Side-chain changes in a nanobody against a phosphate-binding protein

The target was the phosphate ABC transporter substrate-binding protein from Chitinimonas, possibly just one domain of it.

Target sequence: MHMLSLPLSLLLLSTTARAELVVVTSHESPISQLSRAQLAEVFSGRTRIVNGHAITPVEYENADRERFYQQVLGRSPSQMRTIWAKLLFTGDGQPPRVFGSYAEARSQLLADRGLITYIDSKQLGPGLKVIFP

Starting nanobody, numbered sequentially rather than by an antibody scheme: QVQLVESGGGLVQPGGSLRLSCVDSRSIISLYVSNWYRQAPGKERELVAALDPEDFAAYADSVKGRFTISRDNAKNTVYLQMRDLKPEDTAVYYCNLRREGRLGEGPWGQGTQVTVSS

Predicted structure:
């Protein structure tokens, strides 16, 4: 009886090759698990309320922005700038605030329960909880 | 009461440059979306540039690449740097501050005339 274990090894390789981006908020936040569709509305500025709670997306200077917007919204950075420019001009919204560092963004999340951001999962630390995926 | 005072308008030849200033007497520009509008004779007032409190800027297509909105919070001043001016840029330029979601919300300035002609 020959072994056909090759498919399992391929599945493991495909599932572990990439660093995961997660969306986080304060552990104290009433905001819980969000769908991809809800995140798209929040980060594009279409809504400021999800599941009855005020929600404000923020960012910080990082190398993952292009990958996050591609994975969550299917949009390039230039497409996102076009969306935000239209929102600003129509008065319907504005882009997320960008803090200078992860440390600054984390401090803000801990101080304001309505804030969410994305991080590399390797940066997850005390006081934050994952709300996507 | 809030007063916005525009200045820096004038007569300039095509291809020239001007910088408009808008001084905010109540020091609220850091909290509001700053806007420049213009109104040419016989036309409706149109939004030309907007700057949010975090310095994200957006422009009308007709001025994109030629105009730059900025601010100096320490001087309570919003600027519109205009380059490569064209006759169609001739208008009264108005400064405006608004909260998010409220286009056309005051306060407004009295306007400054920009005239581009040879």
């Amino acid at each position: 009886m020959h072994m056909l274990s090759l498919p399992l090894s391929l599945l493991l390789l495909s599932t572990t090759a990439r660093a995961e981006l997660v969306v986080v908020t304060s552990h104290e936040s009433p905001i819980s698990q969000l769908s991809r569709a809800q995140l798209a509305e929040v980060f594009s500025g279409r809504t400021r309320i999800v599941n009855g709670h005020a929600i404000t997306p923020v960012e910080y200077e990082n190398a993952d922005r292009e990958r996050f917007y591609q994975q969550v919204l299917g949009r390039s950075p230039s497409q996102m700038r076009t969306i935000w420019a239209k929102l600003l001009f129509t008065g319907d919204g504005q882009p997320p605030r960008v803090f200078g560092s992860y440390a600054e963004a984390r401090s803000q999340l801990l101080a304001d329960r309505g804030l969410i951001t994305y991080i590399d999962s390797k940066q997850l630390g005390p006081g934050l909880k994952v709300i996507f995926p | 009461q809030v007063q916005l005072v525009e200045s820096g308008g004038g007569l300039v030849q095509p291809g020239g440059s001007l910088r408009l200033s808008c001084v905010d007497s109540r020091s609220i520009i850091s909290l509001y979306v700053s806007n420049w509008y213009r109104q040419a004779p016989g036309k409706e007032r149109e939004l030309v540039a907007a700057l949010d409190p975090e310095d994200f800027a957006a422009y009308a297509d007709s001025v994109k690449g030629r105009f730059t909105i900025s601010r100096d919070n320490a001087k309570n001043t919003v600027y519109l740097q205009m380059r490569d001016l064209k006759p169609e840029d001739t208008a009264v330029y108005y400064c405006n501050l608004r909260r998010e979601g409220r286009l056309g919300e005051g306060p407004w300035g009295q306007g400054t005339q920009v005239t581009v002609s040879s």

Every structure and binding outcome described here was computed, not measured.

The first variant combined D52R and Y59F in the nanobody's CDR2 loop. Asp52 had grazed the target's Leu88, Gln94 and Pro95, and Tyr59 its Phe89. Relative to the starting design, the initial baseline, the pair was predicted to be harmful. The variant could not be placed reliably on the target. Arginine may have been too bulky, but neither change was tested alone.

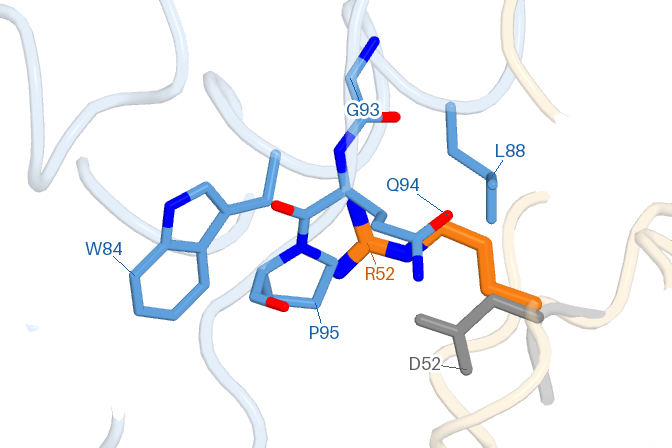
D52R overlaid on the earlier pose near Leu88, Gln94 and Pro95, with the old side chain gray, the new one orange and target residues blue. Dashes in these pictures mark polar contacts in a single prediction; the discussion ignores those that don't recur across predictions.

P53A and F56I came next, also in CDR2. Pro53 had brushed the target's Gln94, while Phe56 lay against its Arg81, Trp84, Ala85, Leu88 and Pro95. Together they were predicted to be harmless, with no clear gain, and the baseline stood. Ala53 made no lasting contact, and Ile56 kept all those partners except Leu88. New contacts from the binder's Asp52 and Glu54 may have compensated.

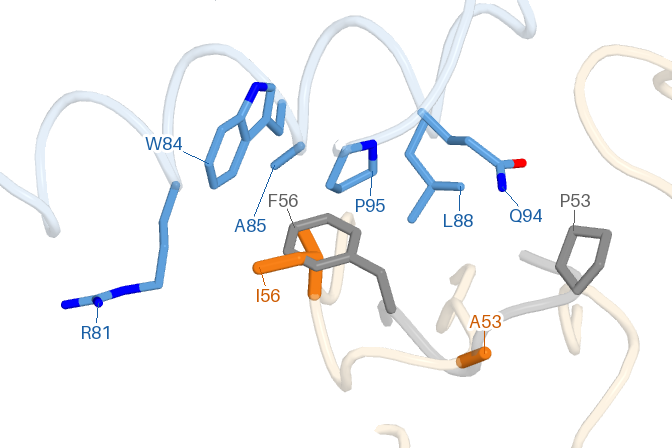
F56I and P53A with the target's Arg81, Trp84, Ala85, Leu88, Gln94 and Pro95.

A58M lengthened a CDR2 alanine that rested on the target's helical Ala85 and Phe89. It was expected to hurt badly. No dependable binding position emerged, perhaps because only a small side chain fitted so close to the helix.

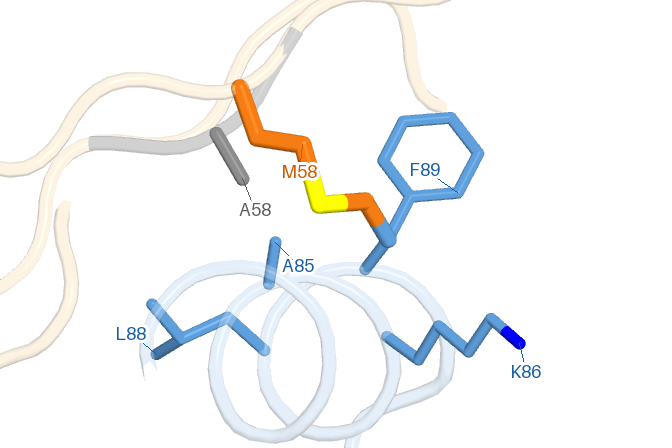
A58M beside the target's Ala85, Lys86, Leu88 and Phe89.

In CDR3, G101R replaced a glycine whose backbone hydrogen-bonded to that of the target's Gly91. This change was predicted to be helpful and entered the baseline. Arg101 lay along the target's Arg48, Asp92 and Gly93 and hydrogen-bonded to the Asp92 backbone. The added reach apparently outweighed having a like charge near Arg48.

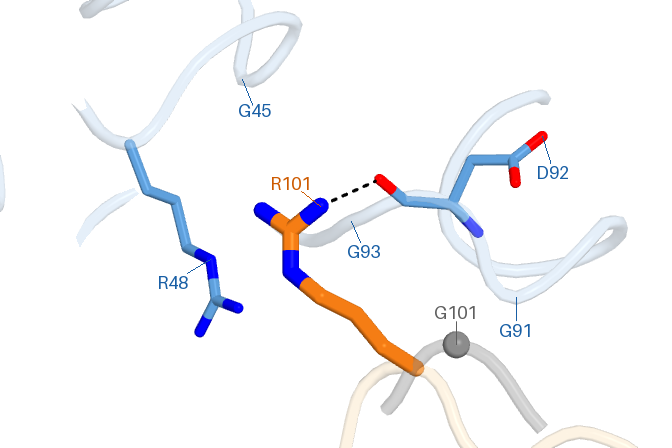
G101R with the target's Gly45, Arg48, Gly91, Asp92 and Gly93.

F56Y added a hydroxyl to the binder ring nestled among the target's Arg81, Trp84, Ala85, Leu88 and Pro95. The change was predicted to be very harmful, and the complex had no trustworthy arrangement. This largely nonpolar patch may have offered the hydroxyl neither room nor a partner.

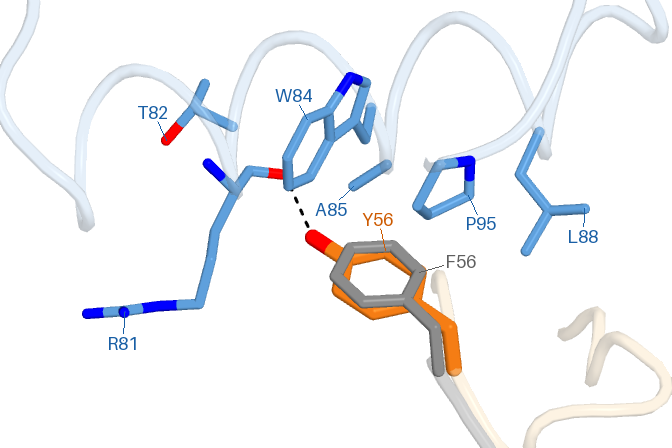
F56Y among the target's Arg81, Trp84, Ala85, Leu88 and Pro95.

With D52H, an imidazole replaced the binder aspartate that by now sat against the target's Leu88. It was expected to hurt. His52 kept Leu88 and also reached Pro95, so the contacts alone did not explain the setback, though the ring may have been a tight fit.

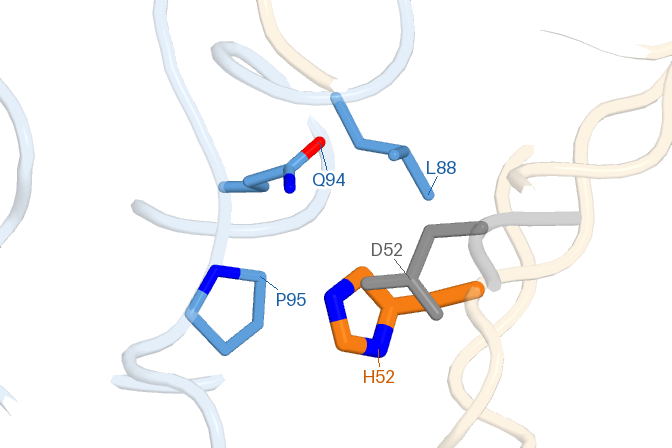
D52H near the target's Leu88, Gln94 and Pro95.

E54P altered the CDR2 glutamate that formed a salt bridge with the target's Arg97. Proline was predicted to be harmful. It only skimmed the target's Val98, and although the binder's Asp52 gained contacts, leaving Arg97 unattended and stiffening the loop probably cost more.

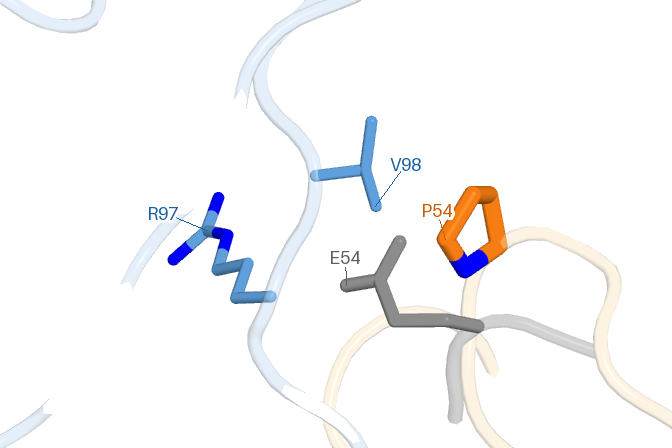
E54P beside the target's Arg97 and Val98.

E54Y exchanged the same salt-bridging glutamate for tyrosine. This was expected to help, and the variant became the baseline. Tyr54 lay against the target's Arg97, and the binder's Ala50 regained a contact with Phe89 lost alongside G101R. Aromatic rings pair well with arginine's flat, charged end, which may have more than replaced the salt bridge.

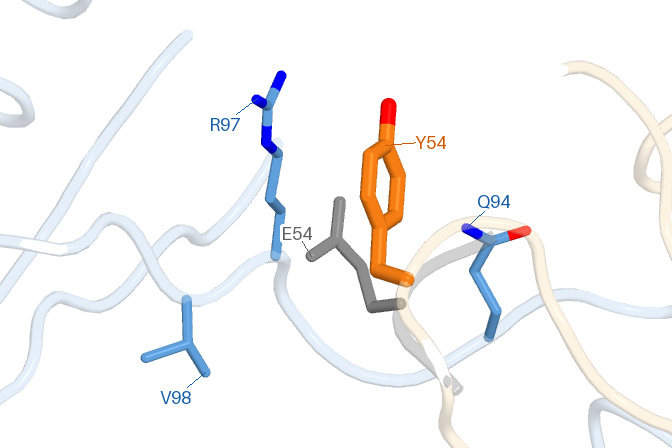
E54Y with the target's Gln94, Arg97 and Val98.

D52K was paired with L103M in CDR3. Asp52 had touched the target's Leu88, and Leu103 its Thr90. The combination was predicted to be severely harmful and gave no credible pose. Lysine's length fitted the suspicion of crowding at position 52, but methionine could have contributed.

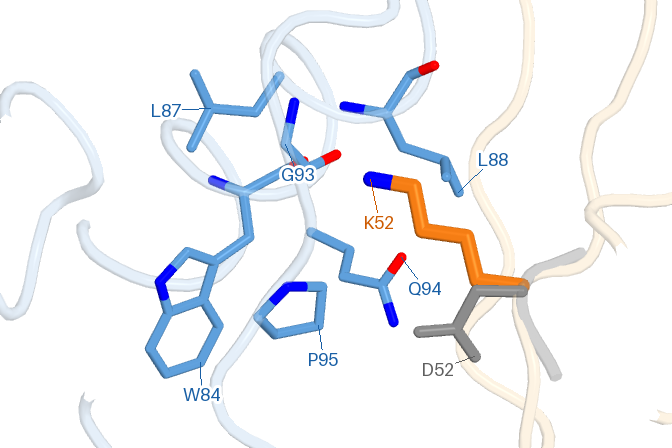
D52K overlaid on the earlier pose near the target's Trp84, Leu88, Gln94 and Pro95.

Another variant joined L31D in CDR1 with D52N. Leu31 had no persistent target contact, while Asp52 leaned on the target's Leu88. The pair was predicted to be helpful, and both changes were carried forward. Asp31 stayed clear of the target, whereas Asn52 kept Leu88 and hydrogen-bonded to Gln94. A neutral amide of aspartate's size plausibly suited this spot, although the credit could not be divided.

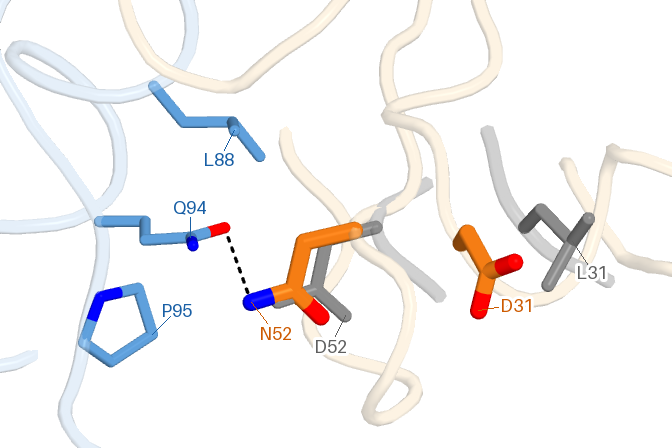
D52N and L31D, shown with the target's Leu88, Gln94 and Pro95.

L103F enlarged the binder leucine resting on the target's Thr90. The change was expected to hurt. Phe103 met Gly91 instead, and the binder's Phe56 lost the target's Arg81, suggesting that the ring had nudged the nanobody out of position.

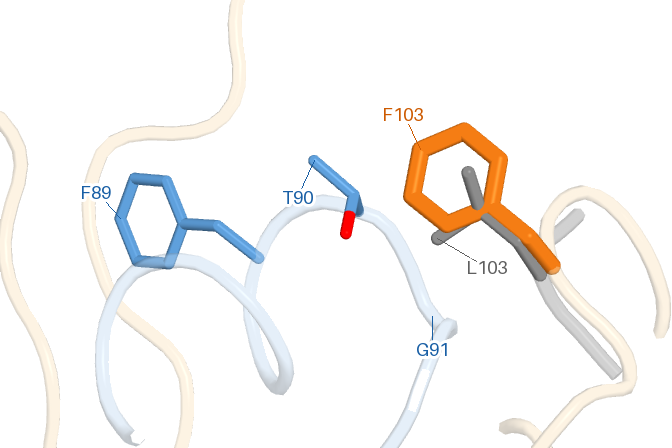
L103F beside the target's Phe89, Thr90 and Gly91.

Y54N and R98S were then made together. Tyr54 had lain on the target's Arg97, and Arg98 in CDR3 had hydrogen-bonded to the backbone of its Leu88. The variant was predicted to be harmful. Asn54 still touched Arg97, but Ser98 had no stable partner, and the binder's Glu100 let go of the target's Gln94. Losing either the ring or arginine's reach could have been responsible.

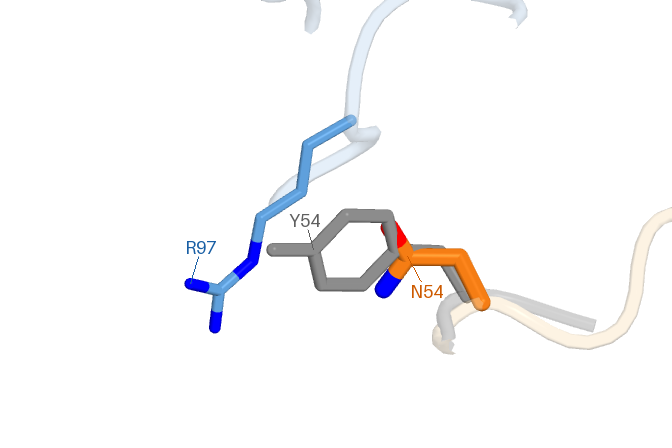
Y54N next to the target's Arg97.

R98K kept the positive charge of the binder residue bonded to the target's Leu88 backbone. Lysine was expected to hurt. It made no sustained contact, Glu100 again lost the target's Gln94, and Ala50 lost its Phe89. Arginine's length and hydrogen-bonding geometry evidently mattered beyond its charge.

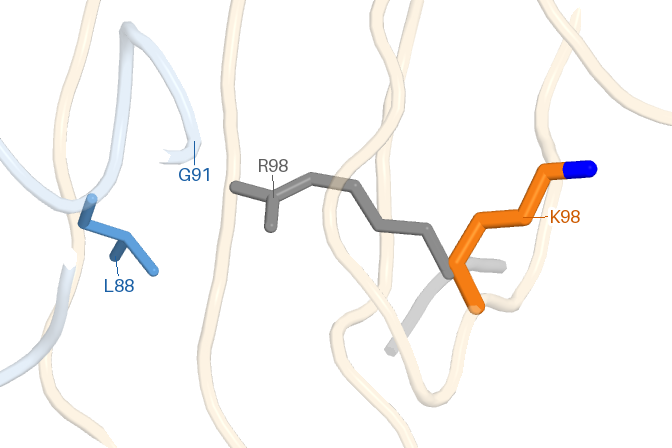
R98K near the target's Leu88 and Gly91.

N52L made nonpolar the binder residue that touched the target's Leu88 and hydrogen-bonded to its Gln94. This was predicted to be strongly harmful. Leu52 contacted Leu88, Gln94 and Pro95 but could not form that bond. The binder's Val33 and Ala50 lost their grip on Leu88 and Phe89 respectively, and its Glu100 lost a salt bridge to the target's Arg48. Leucine seemingly unsettled the wider interface.

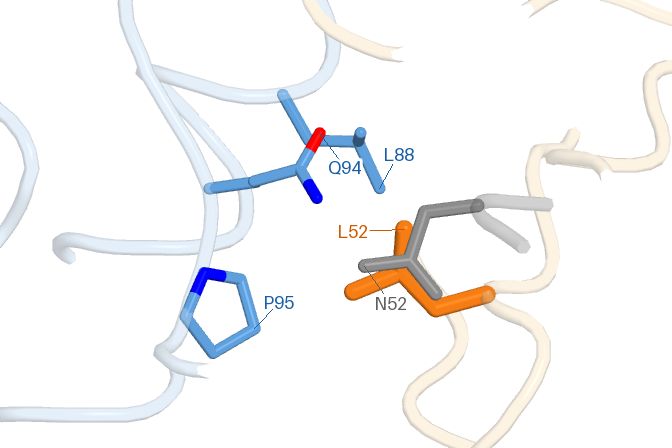
N52L with the target's Leu88, Gln94 and Pro95.

A50M extended a CDR2 alanine that faced the target's Leu88 and Phe89. It was expected to hurt greatly. Met50 had the same partners, so the contacts offered no explanation, though crowding against the helix was plausible.

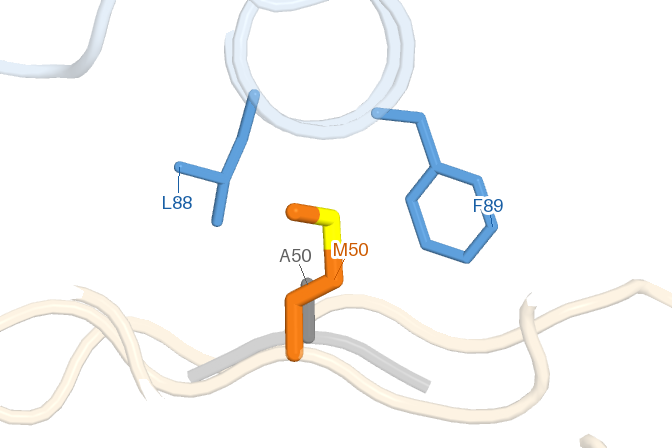
A50M facing the target's Leu88 and Phe89.

Y54K and R98H replaced the binder's partners for the target's Arg97 and Leu88 backbone, respectively. Together they were predicted to be very harmful, and the nanobody's placement became uncertain. Lysine may have repelled Arg97, and histidine may have fallen short of Leu88, but their effects were not separated.

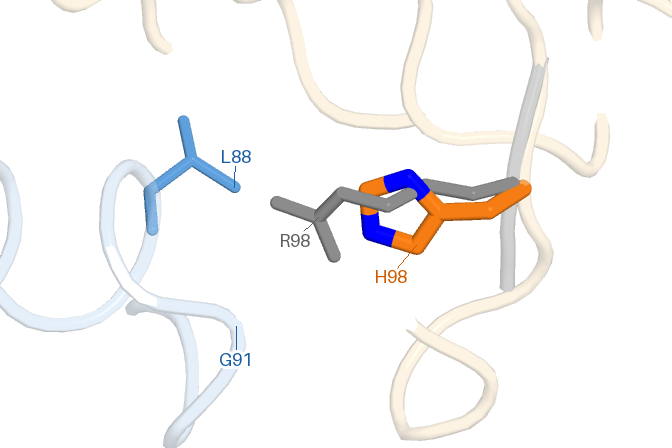
R98H overlaid on the earlier pose near the target's Leu88 and Gly91.

L51V shortened a CDR2 residue with no regular target contact. It was predicted to be harmless but brought no advantage, so it was not kept. Valine only just reached the target's Leu88, consistent with a minor role.

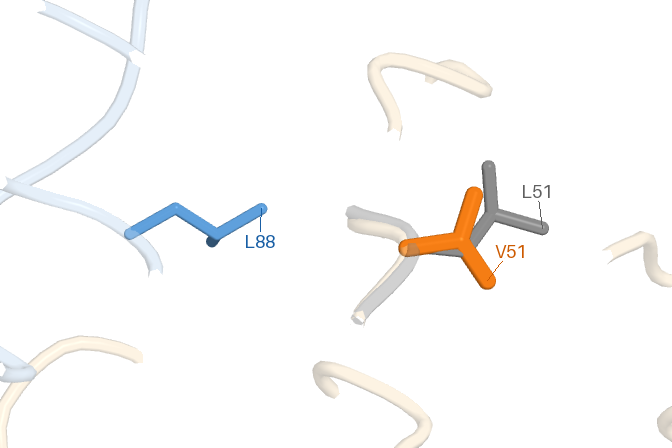
L51V near the target's Leu88.

F56M put a flexible chain in place of the binder ring spanning the target's Arg81, Trp84, Ala85, Leu88 and Pro95. The change was expected to hurt severely. Met56 lost Arg81 and Ala85, and the binder's Asn52 and Glu100 lost their hydrogen bonds to the target's Gln94. Since isoleucine had kept Arg81 and Ala85 and been tolerated alongside P53A, shape probably mattered more than aromaticity.

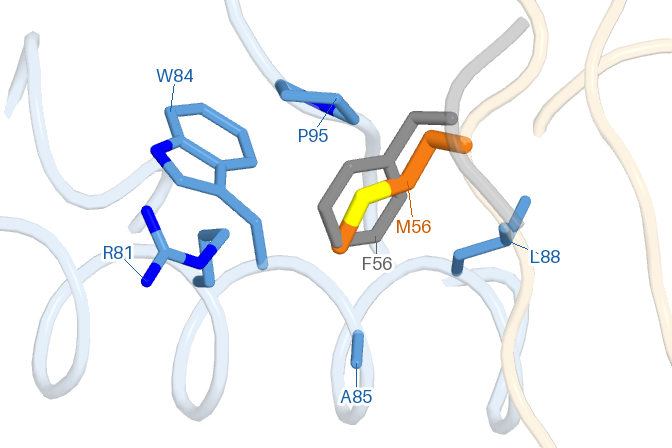
F56M among the target's Arg81, Trp84, Ala85, Leu88 and Pro95.

The best design carried L31D, D52N, E54Y and G101R. It was predicted to bind far better than the start, with moderate confidence in the modelled interface.

Final sequence: QVQLVESGGGLVQPGGSLRLSCVDSRSIISDYVSNWYRQAPGKERELVAALNPYDFAAYADSVKGRFTISRDNAKNTVYLQMRDLKPEDTAVYYCNLRRERRLGEGPWGQGTQVTVSS

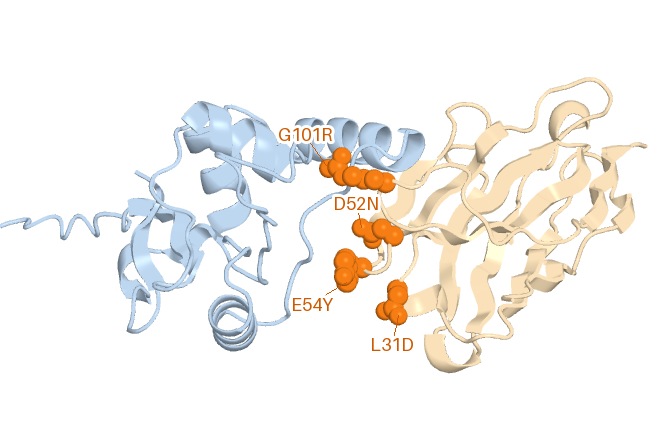
The final complex, with the target pale blue, the binder pale orange and changed side chains as orange spheres.

The predictions favored a close, nonpolar fit to the target's helix from Arg81 to Phe89. Phe56 covered much of it, Val33 met Leu88, and the framework residues Leu47 and Ala60 met Phe89, while binder positions 50 and 58 did best as alanine. Leucine at 103 suited the target's Thr90.

Along the target's loops, the predictions favored a small amide at binder position 52 for Gln94, tyrosine at 54 for Arg97, and arginines at 98 and 101. Arg98 hydrogen-bonded to the target's backbone at Leu88, and Arg101, in the final model, at Gly45 and Asp92. The binder's Glu100, never varied, paired with the target's Arg48 and Gln94. The predictions argued against methionine at 50, 56 or 58, tyrosine at 56, bulky or nonpolar residues at 52, proline at 54, phenylalanine at 103, and replacing Arg98 even with lysine.